Biochemist: The target is peptidoglycan-associated lipoprotein from Alteromonadaceae: MQLNKIFKGLVIALPVLTMMACSSTDETAAKAASEESRIAQEQAQADRKAQEARDSMVETGTVNPVMTPAEEMQQQLNALENNQLVYFDFDRASISSDFYNILDQHAAFLVKNIGQSIVIEGHCDSRGTPEYNIALGESRAKSVQTYLLNAGVSASQISVVSYGEEKPVNNDSSEAAFAENRRGVLVYQ

The starting nanobody is: QVKLQESGGGLVQPGGSLRLSCASSVPLSNFNNLGWYRQAPGKQRELVAGILGPGMTAYADSVKGRFTISRDDAKNTVFLQMNSLTTEDTAVYYCNARSFRRGVVYDYWGQGTQVTVSS

Backbone model:
Amino acid sequence: MQLNKIFKGLVIALPVLTMMACSSTDETAAKAASEESRIAQEQAQADRKAQEARDSMVETGTVNPVMTPAEEMQQQLNALENNQLVYFDFDRASISSDFYNILDQHAAFLVKNIGQSIVIEGHCDSRGTPEYNIALGESRAKSVQTYLLNAGVSASQISVVSYGEEKPVNNDSSEAAFAENRRGVLVYQ
Amino acid sequence: QVKLQESGGGLVQPGGSLRLSCASSVPLSNFNNLGWYRQAPGKQRELVAGILGPGMTAYADSVKGRFTISRDDAKNTVFLQMNSLTTEDTAVYYCNARSFRRGVVYDYWGQGTQVTVSS
Repeated sequence: MQLNKIFKGLVIALPVLTMMACSSTDETAAKAASEESRIAQEQAQADRKAQEARDSMVETGTVNPVMTPAEEMQQQLNALENNQLVYFDFDRASISSDFYNILDQHAAFLVKNIGQSIVIEGHCDSRGTPEYNIALGESRAKSVQTYLLNAGVSASQISVVSYGEEKPVNNDSSEAAFAENRRGVLVYQ
Repeated sequence: QVKLQESGGGLVQPGGSLRLSCASSVPLSNFNNLGWYRQAPGKQRELVAGILGPGMTAYADSVKGRFTISRDDAKNTVFLQMNSLTTEDTAVYYCNARSFRRGVVYDYWGQGTQVTVSS
């Protein structure tokens, strides 16, 4: 049982006025606004009910931790940060299908959490000129960005940066080391 | 508390094969990268084979085509199949696992297993 902490009361972020305004002016925009309002109201109701249940159980010694939506988001984020790398073949910026599942998990999280943003870092191995590798790193970061956009992530949640060859994780000159450096990194803000 | 334990090293004749195993005390999915390094006497430790992310593999040129890295998630074990061995493959072989957390790289190492290739 995961419910120990509650949000207060009916959120109230769903006043009747909001629903009436949404249905009377622009059906597409009204539908989106109505959905946000409905979700907020449901959260407020759940919080109030959980608080009332916890209050009635006071001093019985039966208390289980309740994760707030923010704590659940942080737990999900911690898990995603264990899996934030995409690797690339030499001189390519295309996304291997090996990474689709990883990227789909990040995309699902970002779509669900519209206030969360990321920076996608593009990185290269040391072969080629620094200028070429800046451009290649940018292409790699943009490939990851494009994947997330196509999976429904909002453009406002994503920024890209290229470090080219400037931040290696392995300085050896072997192909195995080069492969470790050819990467995109999803950095949550 | 992450522990990596290698096994399967030993003495083998040139042209022979060995299979190294690395048992992890935690699920392999806790790591971003898995790899085998080796260190020959008087040389620096070098990355021999790696599994990057969910399954992309990379090999040092000197072992490509002869060595195969693999993983068994149900057994929390990483393998290195080593075929067509030569005396140049004589080294201590180390299992490595790497995780990334908020921009910090954490490396975990086994104690190593000796591989000796000699006539």

Structural biologist: All structures and outcomes here are computed from predicted models of the interface, not measured.

Biochemist: Numbering each chain sequentially, what do G55D and M56G in the binder's CDR2 do?

Structural biologist: Predicted affinity falls sharply, so the starting design stays as the template. Met56 rests against target Tyr87, while Gly55 only grazes target Asp98. The variant cannot be placed reliably. Losing the methionine's packing or bringing an acid near Asp98 could each be responsible.

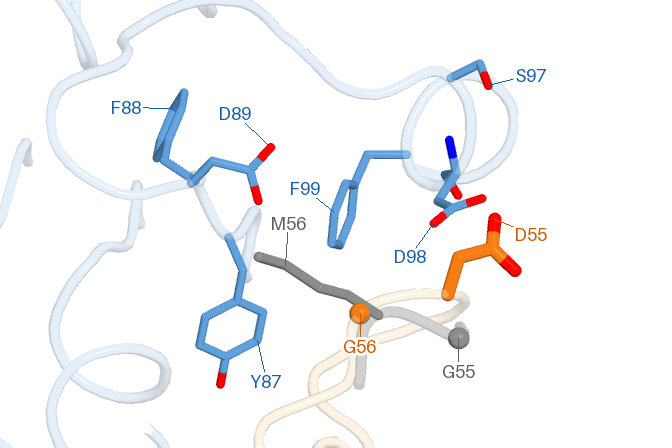
G55D and M56G are shown near target Tyr87, Asp98 and Phe99, with old side chains gray, new ones orange and target residues blue. In every panel, a dashed line is a polar contact in that particular model; only those that persist from model to model count as bonds in the text.

Biochemist: What about L52D with A58N, also in CDR2?

Structural biologist: The calculation strongly disfavors that pair. Leu52 sits against target Tyr87, Ala179 and Glu180, and Ala58 against target Ala176. No dependable pose emerges for the variant, but both changes put polar groups at packing sites, and Asp52 might repel Glu180.

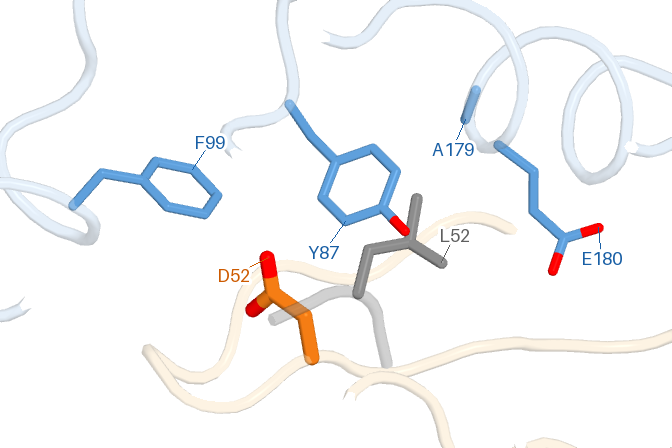
L52D is shown with target Tyr87, Phe99, Ala179 and Glu180.

Biochemist: And L52F alone?

Structural biologist: It comes out far ahead in the prediction and becomes the template. Phe52 meets the same target residues as leucine, Tyr87, Ala179 and Glu180, and its broad ring probably fills that space more fully. The gain comes even though binder Asn33 stops packing against Tyr87, and binder Leu47 against Glu180.

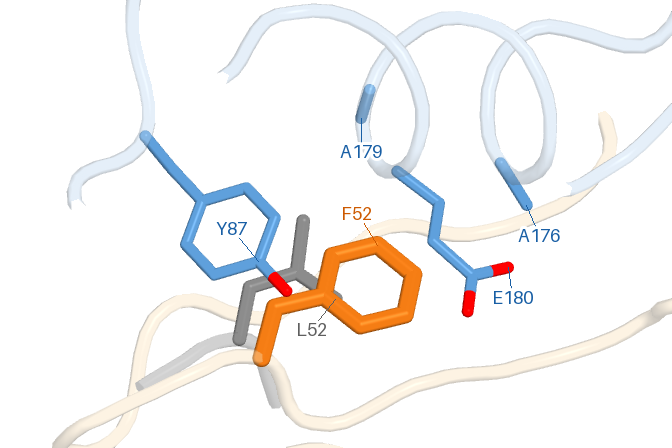
L52F is shown among target Tyr87, Ala176, Ala179 and Glu180.

Biochemist: In CDR3, how do R101P and R102K fare?

Structural biologist: Predicted affinity is about the same, and the template stays. Both arginines lie against target Glu81, with Arg102 forming a salt bridge, and the Arg101 backbone hydrogen-bonds to target Gln84. Proline and lysine only brush the target. The contacts don't explain why so little is lost.

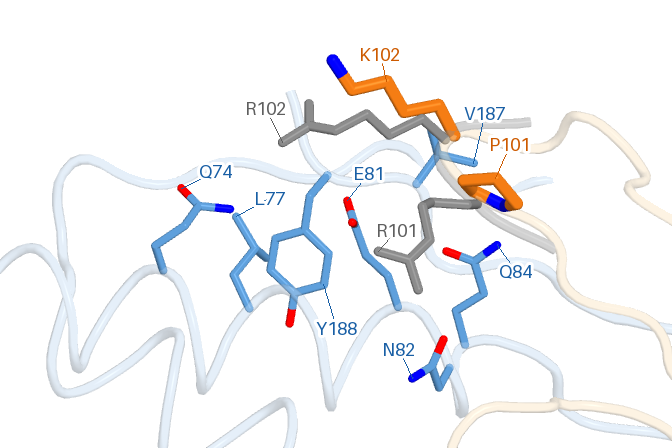
R101P and R102K appear near target Glu81, Gln84 and Val187.

Biochemist: What happens with P54G and G55V in CDR2?

Structural biologist: Predicted affinity rises, and both changes enter the template. Pro54 had leaned on target Asp98, Phe99 and Ile102. Gly54 makes no lasting contact, but Val55 takes over against Asp98 and Phe99, and binder Met56 now reaches target Ala179. A flexible glycine may help seat the valine, though the trial doesn't separate them.

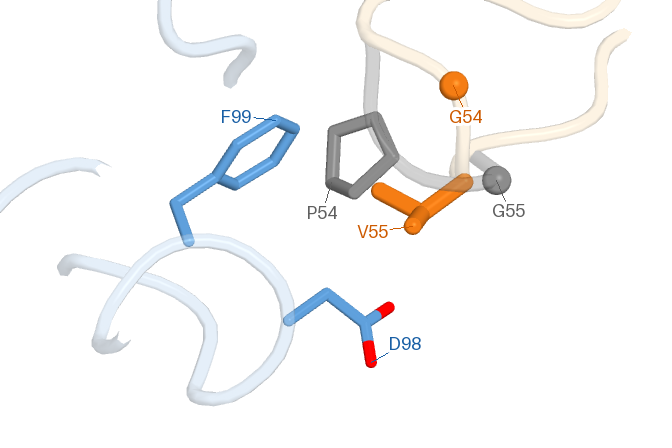
P54G and G55V are drawn beside target Asp98 and Phe99.

Biochemist: And the neighboring change, G53Y?

Structural biologist: It is far inferior by the score. Gly53 only skims the surface, whereas tyrosine presses against target Asn83, Tyr87, Phe99 and Ile102. However, binder Val55 loses Phe99 and binder Met56 loses target Ala179, suggesting that the bulky ring displaces its neighbors.

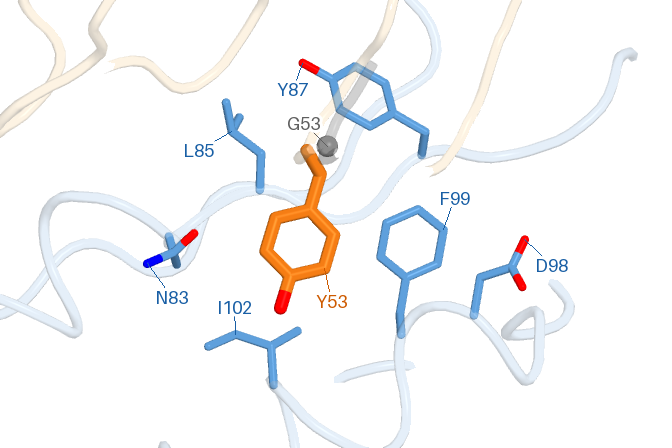
G53Y is shown with target Asn83, Tyr87, Phe99 and Ile102.

Biochemist: What does Y106R do in CDR3?

Structural biologist: It comes out about level in the prediction and isn't kept. Neither side chain holds a contact with the target in this template, which may be why swapping a ring for a charge matters little.

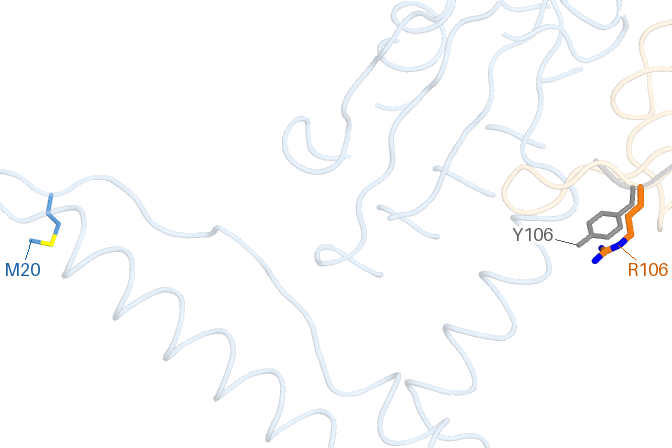
Y106R is drawn with target Met20.

Biochemist: How about F52L together with M56G?

Structural biologist: Predicted affinity is much lower. In the template, both CDR2 residues lie against target Tyr87 and Ala179, and Phe52 also meets target Glu180. The variant's placement is uncertain, but shrinking both plausibly strips away much of the cover over Tyr87.

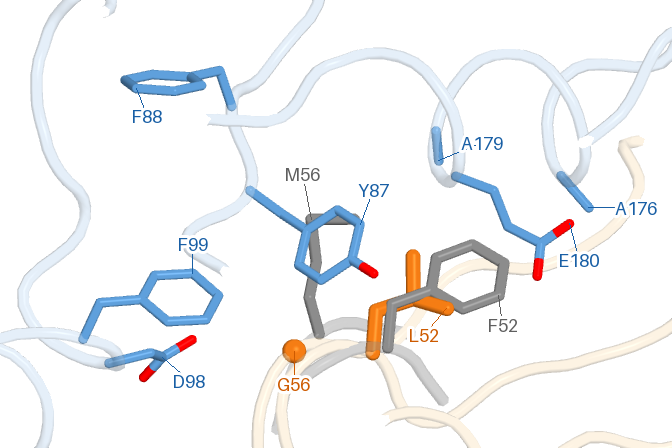
F52L and M56G appear with target Tyr87, Ala179 and Glu180.

Biochemist: What of A58I in CDR2, with F100M and V104T in CDR3?

Structural biologist: That variant comes out far behind in the prediction. Ile58 keeps target Ala176 and adds Ala179, which binder Phe52 and Met56 both lose. Met100 retains the phenylalanine's contacts with target Leu85 and Val169, and it and binder Ser29 gain backbone hydrogen bonds to target Gln84 and Asn82, respectively. Position 104 stays out of contact. Isoleucine may crowd its neighbors, but no single change can be blamed.

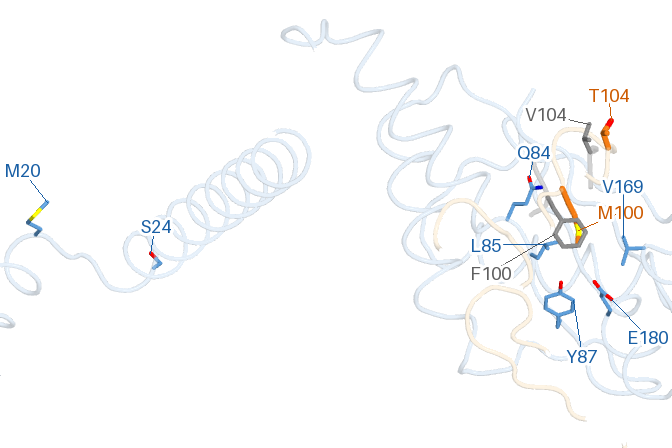
F100M and V104T are shown with target residues including Gln84, Leu85 and Val169.

Biochemist: And V105A?

Structural biologist: The score is essentially unchanged, so the template stands. Neither residue at this CDR3 position engages the target steadily. Binder Arg102 loses its salt bridge to target Glu81, again suggesting that this pairing contributes little.

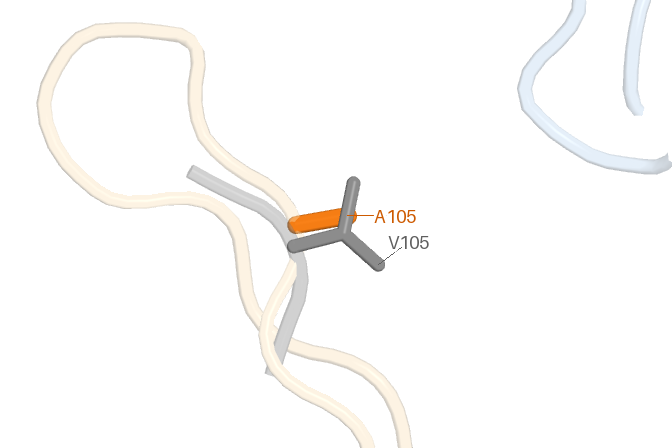
V105A is shown with no target residue close enough to draw.

Biochemist: What does F52L do by itself?

Structural biologist: Predicted affinity falls. Leucine still touches target Tyr87, Ala179 and Glu180, but binder Met56 loses Ala179. A new hydrogen bond from binder Asn32 to the backbone of target Glu81 apparently cannot make up for the missing ring.

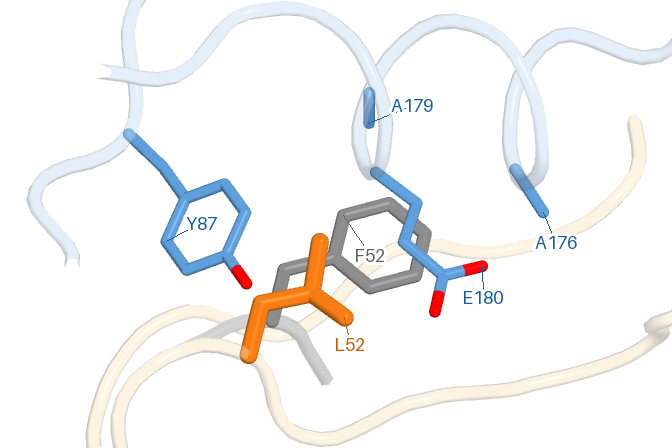
F52L is drawn among target Tyr87, Ala176, Ala179 and Glu180.

Biochemist: Suppose F52L comes with F100L and G103A in CDR3?

Structural biologist: The combination is heavily disfavored by the calculation. Leu52 keeps the ring's partners, but Leu100 holds only target Leu85, giving up Val169. Position 103 remains off the interface. Binder Asn33 loses its hydrogen bond to target Glu180, and Met56 again loses target Ala179. The CDR3 changes seem to add to the cost of F52L, perhaps through leucine's shorter reach at 100.

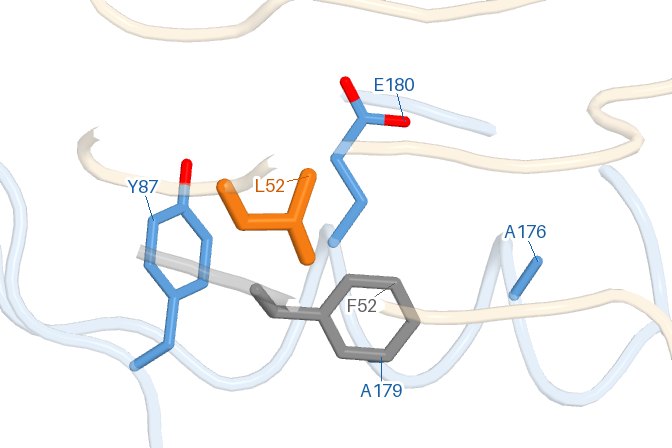
F52L appears beside target Tyr87, Ala176, Ala179 and Glu180.

Biochemist: And F52A?

Structural biologist: Predicted affinity falls steeply. Alanine still meets target Tyr87, Ala179 and Glu180, but its surroundings rearrange. Binder Asn32 and Asn33 lose hydrogen bonds to the target's Asn82 backbone and Glu180, and binder Met56 trades target Ala179 for Phe88. With phenylalanine ahead of leucine and far ahead of alanine, the site appears to reward nonpolar bulk.

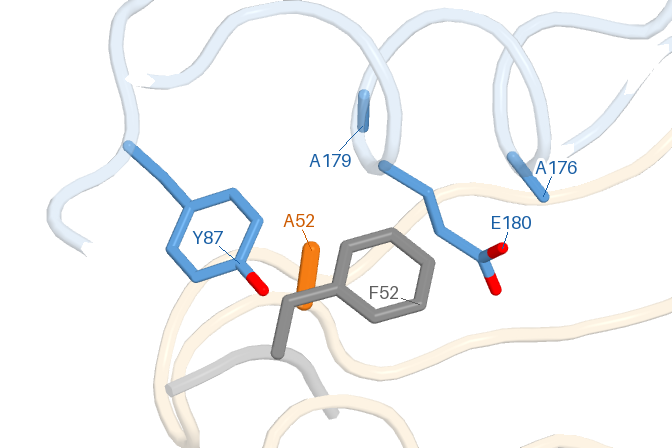
F52A is shown with target Tyr87, Ala176, Ala179 and Glu180.

Biochemist: How do V55K, A58L and V104F do together?

Structural biologist: They are much inferior by the score. In the template's CDR2, Val55 contacts target Asp98 and Phe99, and Ala58 contacts target Ala176, while Val104 in CDR3 has no regular partner. The variant has no trustworthy pose, so poor fit of the longer CDR2 side chains is only a guess.

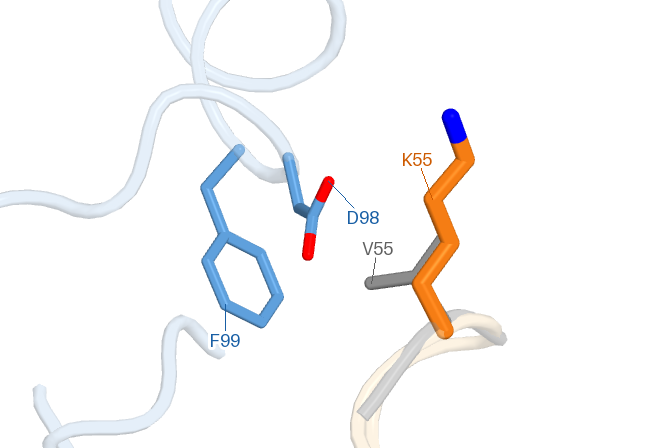
V55K is drawn near target Asp98 and Phe99.

Biochemist: What about P27L and N30I in CDR1, with V104E in CDR3?

Structural biologist: Predicted affinity is higher, and this becomes the template. None of the old residues had a stable contact. Now Leu27 rests on target Ala46 and makes a backbone hydrogen bond to target Gln43, Ile30 lies against target Ile39, Glu42 and Gln43, and Glu104 forms a salt bridge with target Lys31. Binder Val2 and Val26 also settle onto Ile39. Extending the interface along this helical stretch probably explains the joint gain.

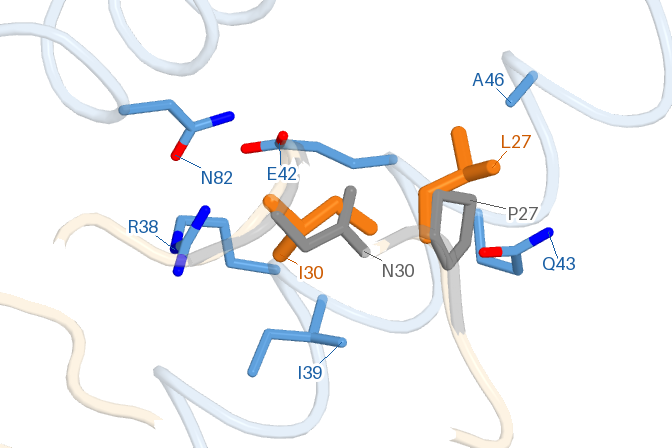
P27L and N30I appear with target Ile39, Glu42, Gln43 and Ala46.

Biochemist: And N33S, G53N and R102S, one in each CDR?

Structural biologist: They come out behind in the prediction. Ser33 loses the asparagine's hydrogen bonds to target Tyr87 and Glu180, and Ser102 gives up a faint contact with target Tyr188. Asn53 gains a hydrogen bond to the target's Leu85 backbone and packs against its Tyr87 and Ile102. However, binder Asn32 loses its bonds to the backbone of target Glu81 and Asn82, bonding to Tyr87 instead, and binder Leu27 leaves target Ala46. The disruption of CDR1 may outweigh the gains.

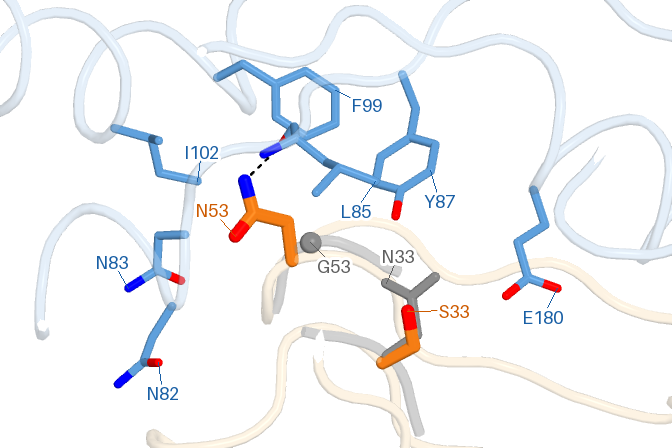
N33S and G53N are shown with target Leu85, Tyr87, Ile102 and Glu180.

Biochemist: What does E104K do?

Structural biologist: Predicted affinity is lower. The salt bridge to target Lys31 disappears, and Lys104 finds no partner, as might be expected of like charges. Binder Val2 and Val26 also lose target Ile39, so the glutamate may help hold that helical stretch against the binder.

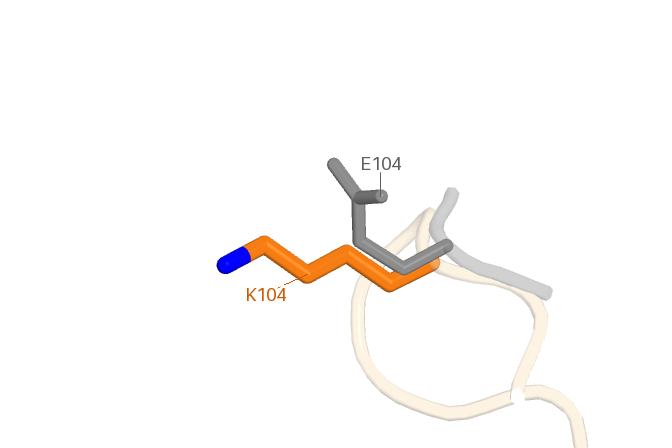
E104K is shown with no target residue near enough to draw.

Biochemist: Which design is best overall?

Structural biologist: The template carrying P27L, N30I, L52F, P54G, G55V and V104E is far superior to the start by the score, with a confidently predicted interface. Its sequence is: QVKLQESGGGLVQPGGSLRLSCASSVLLSIFNNLGWYRQAPGKQRELVAGIFGGVMTAYADSVKGRFTISRDDAKNTVFLQMNSLTTEDTAVYYCNARSFRRGEVYDYWGQGTQVTVSS

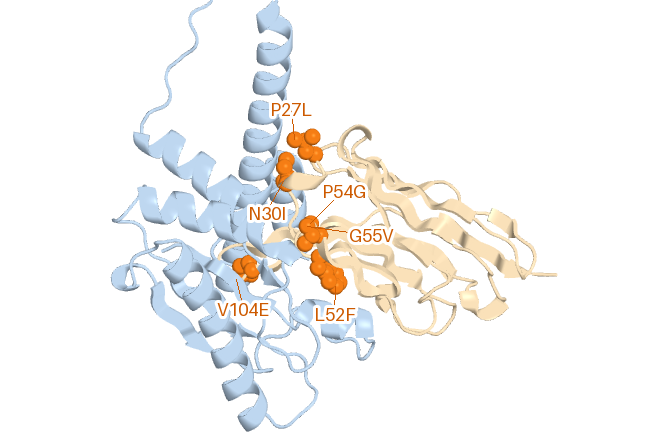
The whole final complex shows the target in pale blue and the binder in pale orange, with side chains that differ from the start as orange spheres.

Biochemist: So what does this target want from a binder?

Structural biologist: The predictions most clearly favor phenylalanine at binder position 52, against target Tyr87, Ala179 and Glu180. They also prefer glutamate to lysine at 104, opposite target Lys31.

Evidence from combined changes supports further nonpolar packing: Met56 on target Tyr87, Val55 (following Gly54) on target Phe99, a small Ala58 on target Ala176, Phe100 on target Leu85 and Val169, and Leu27 and Ile30 along the target helix from Ile39 to Ala46. In the final model, binder Asn32 and Asn33 supply hydrogen bonds, and binder Arg98 forms a salt bridge with target Glu180.

The calculation disfavors shrinking position 52, putting tyrosine in place of Gly53, and the combinations that remove Met56 or enlarge Ala58. Added contacts tend not to raise predicted affinity when they displace those that neighboring residues already make.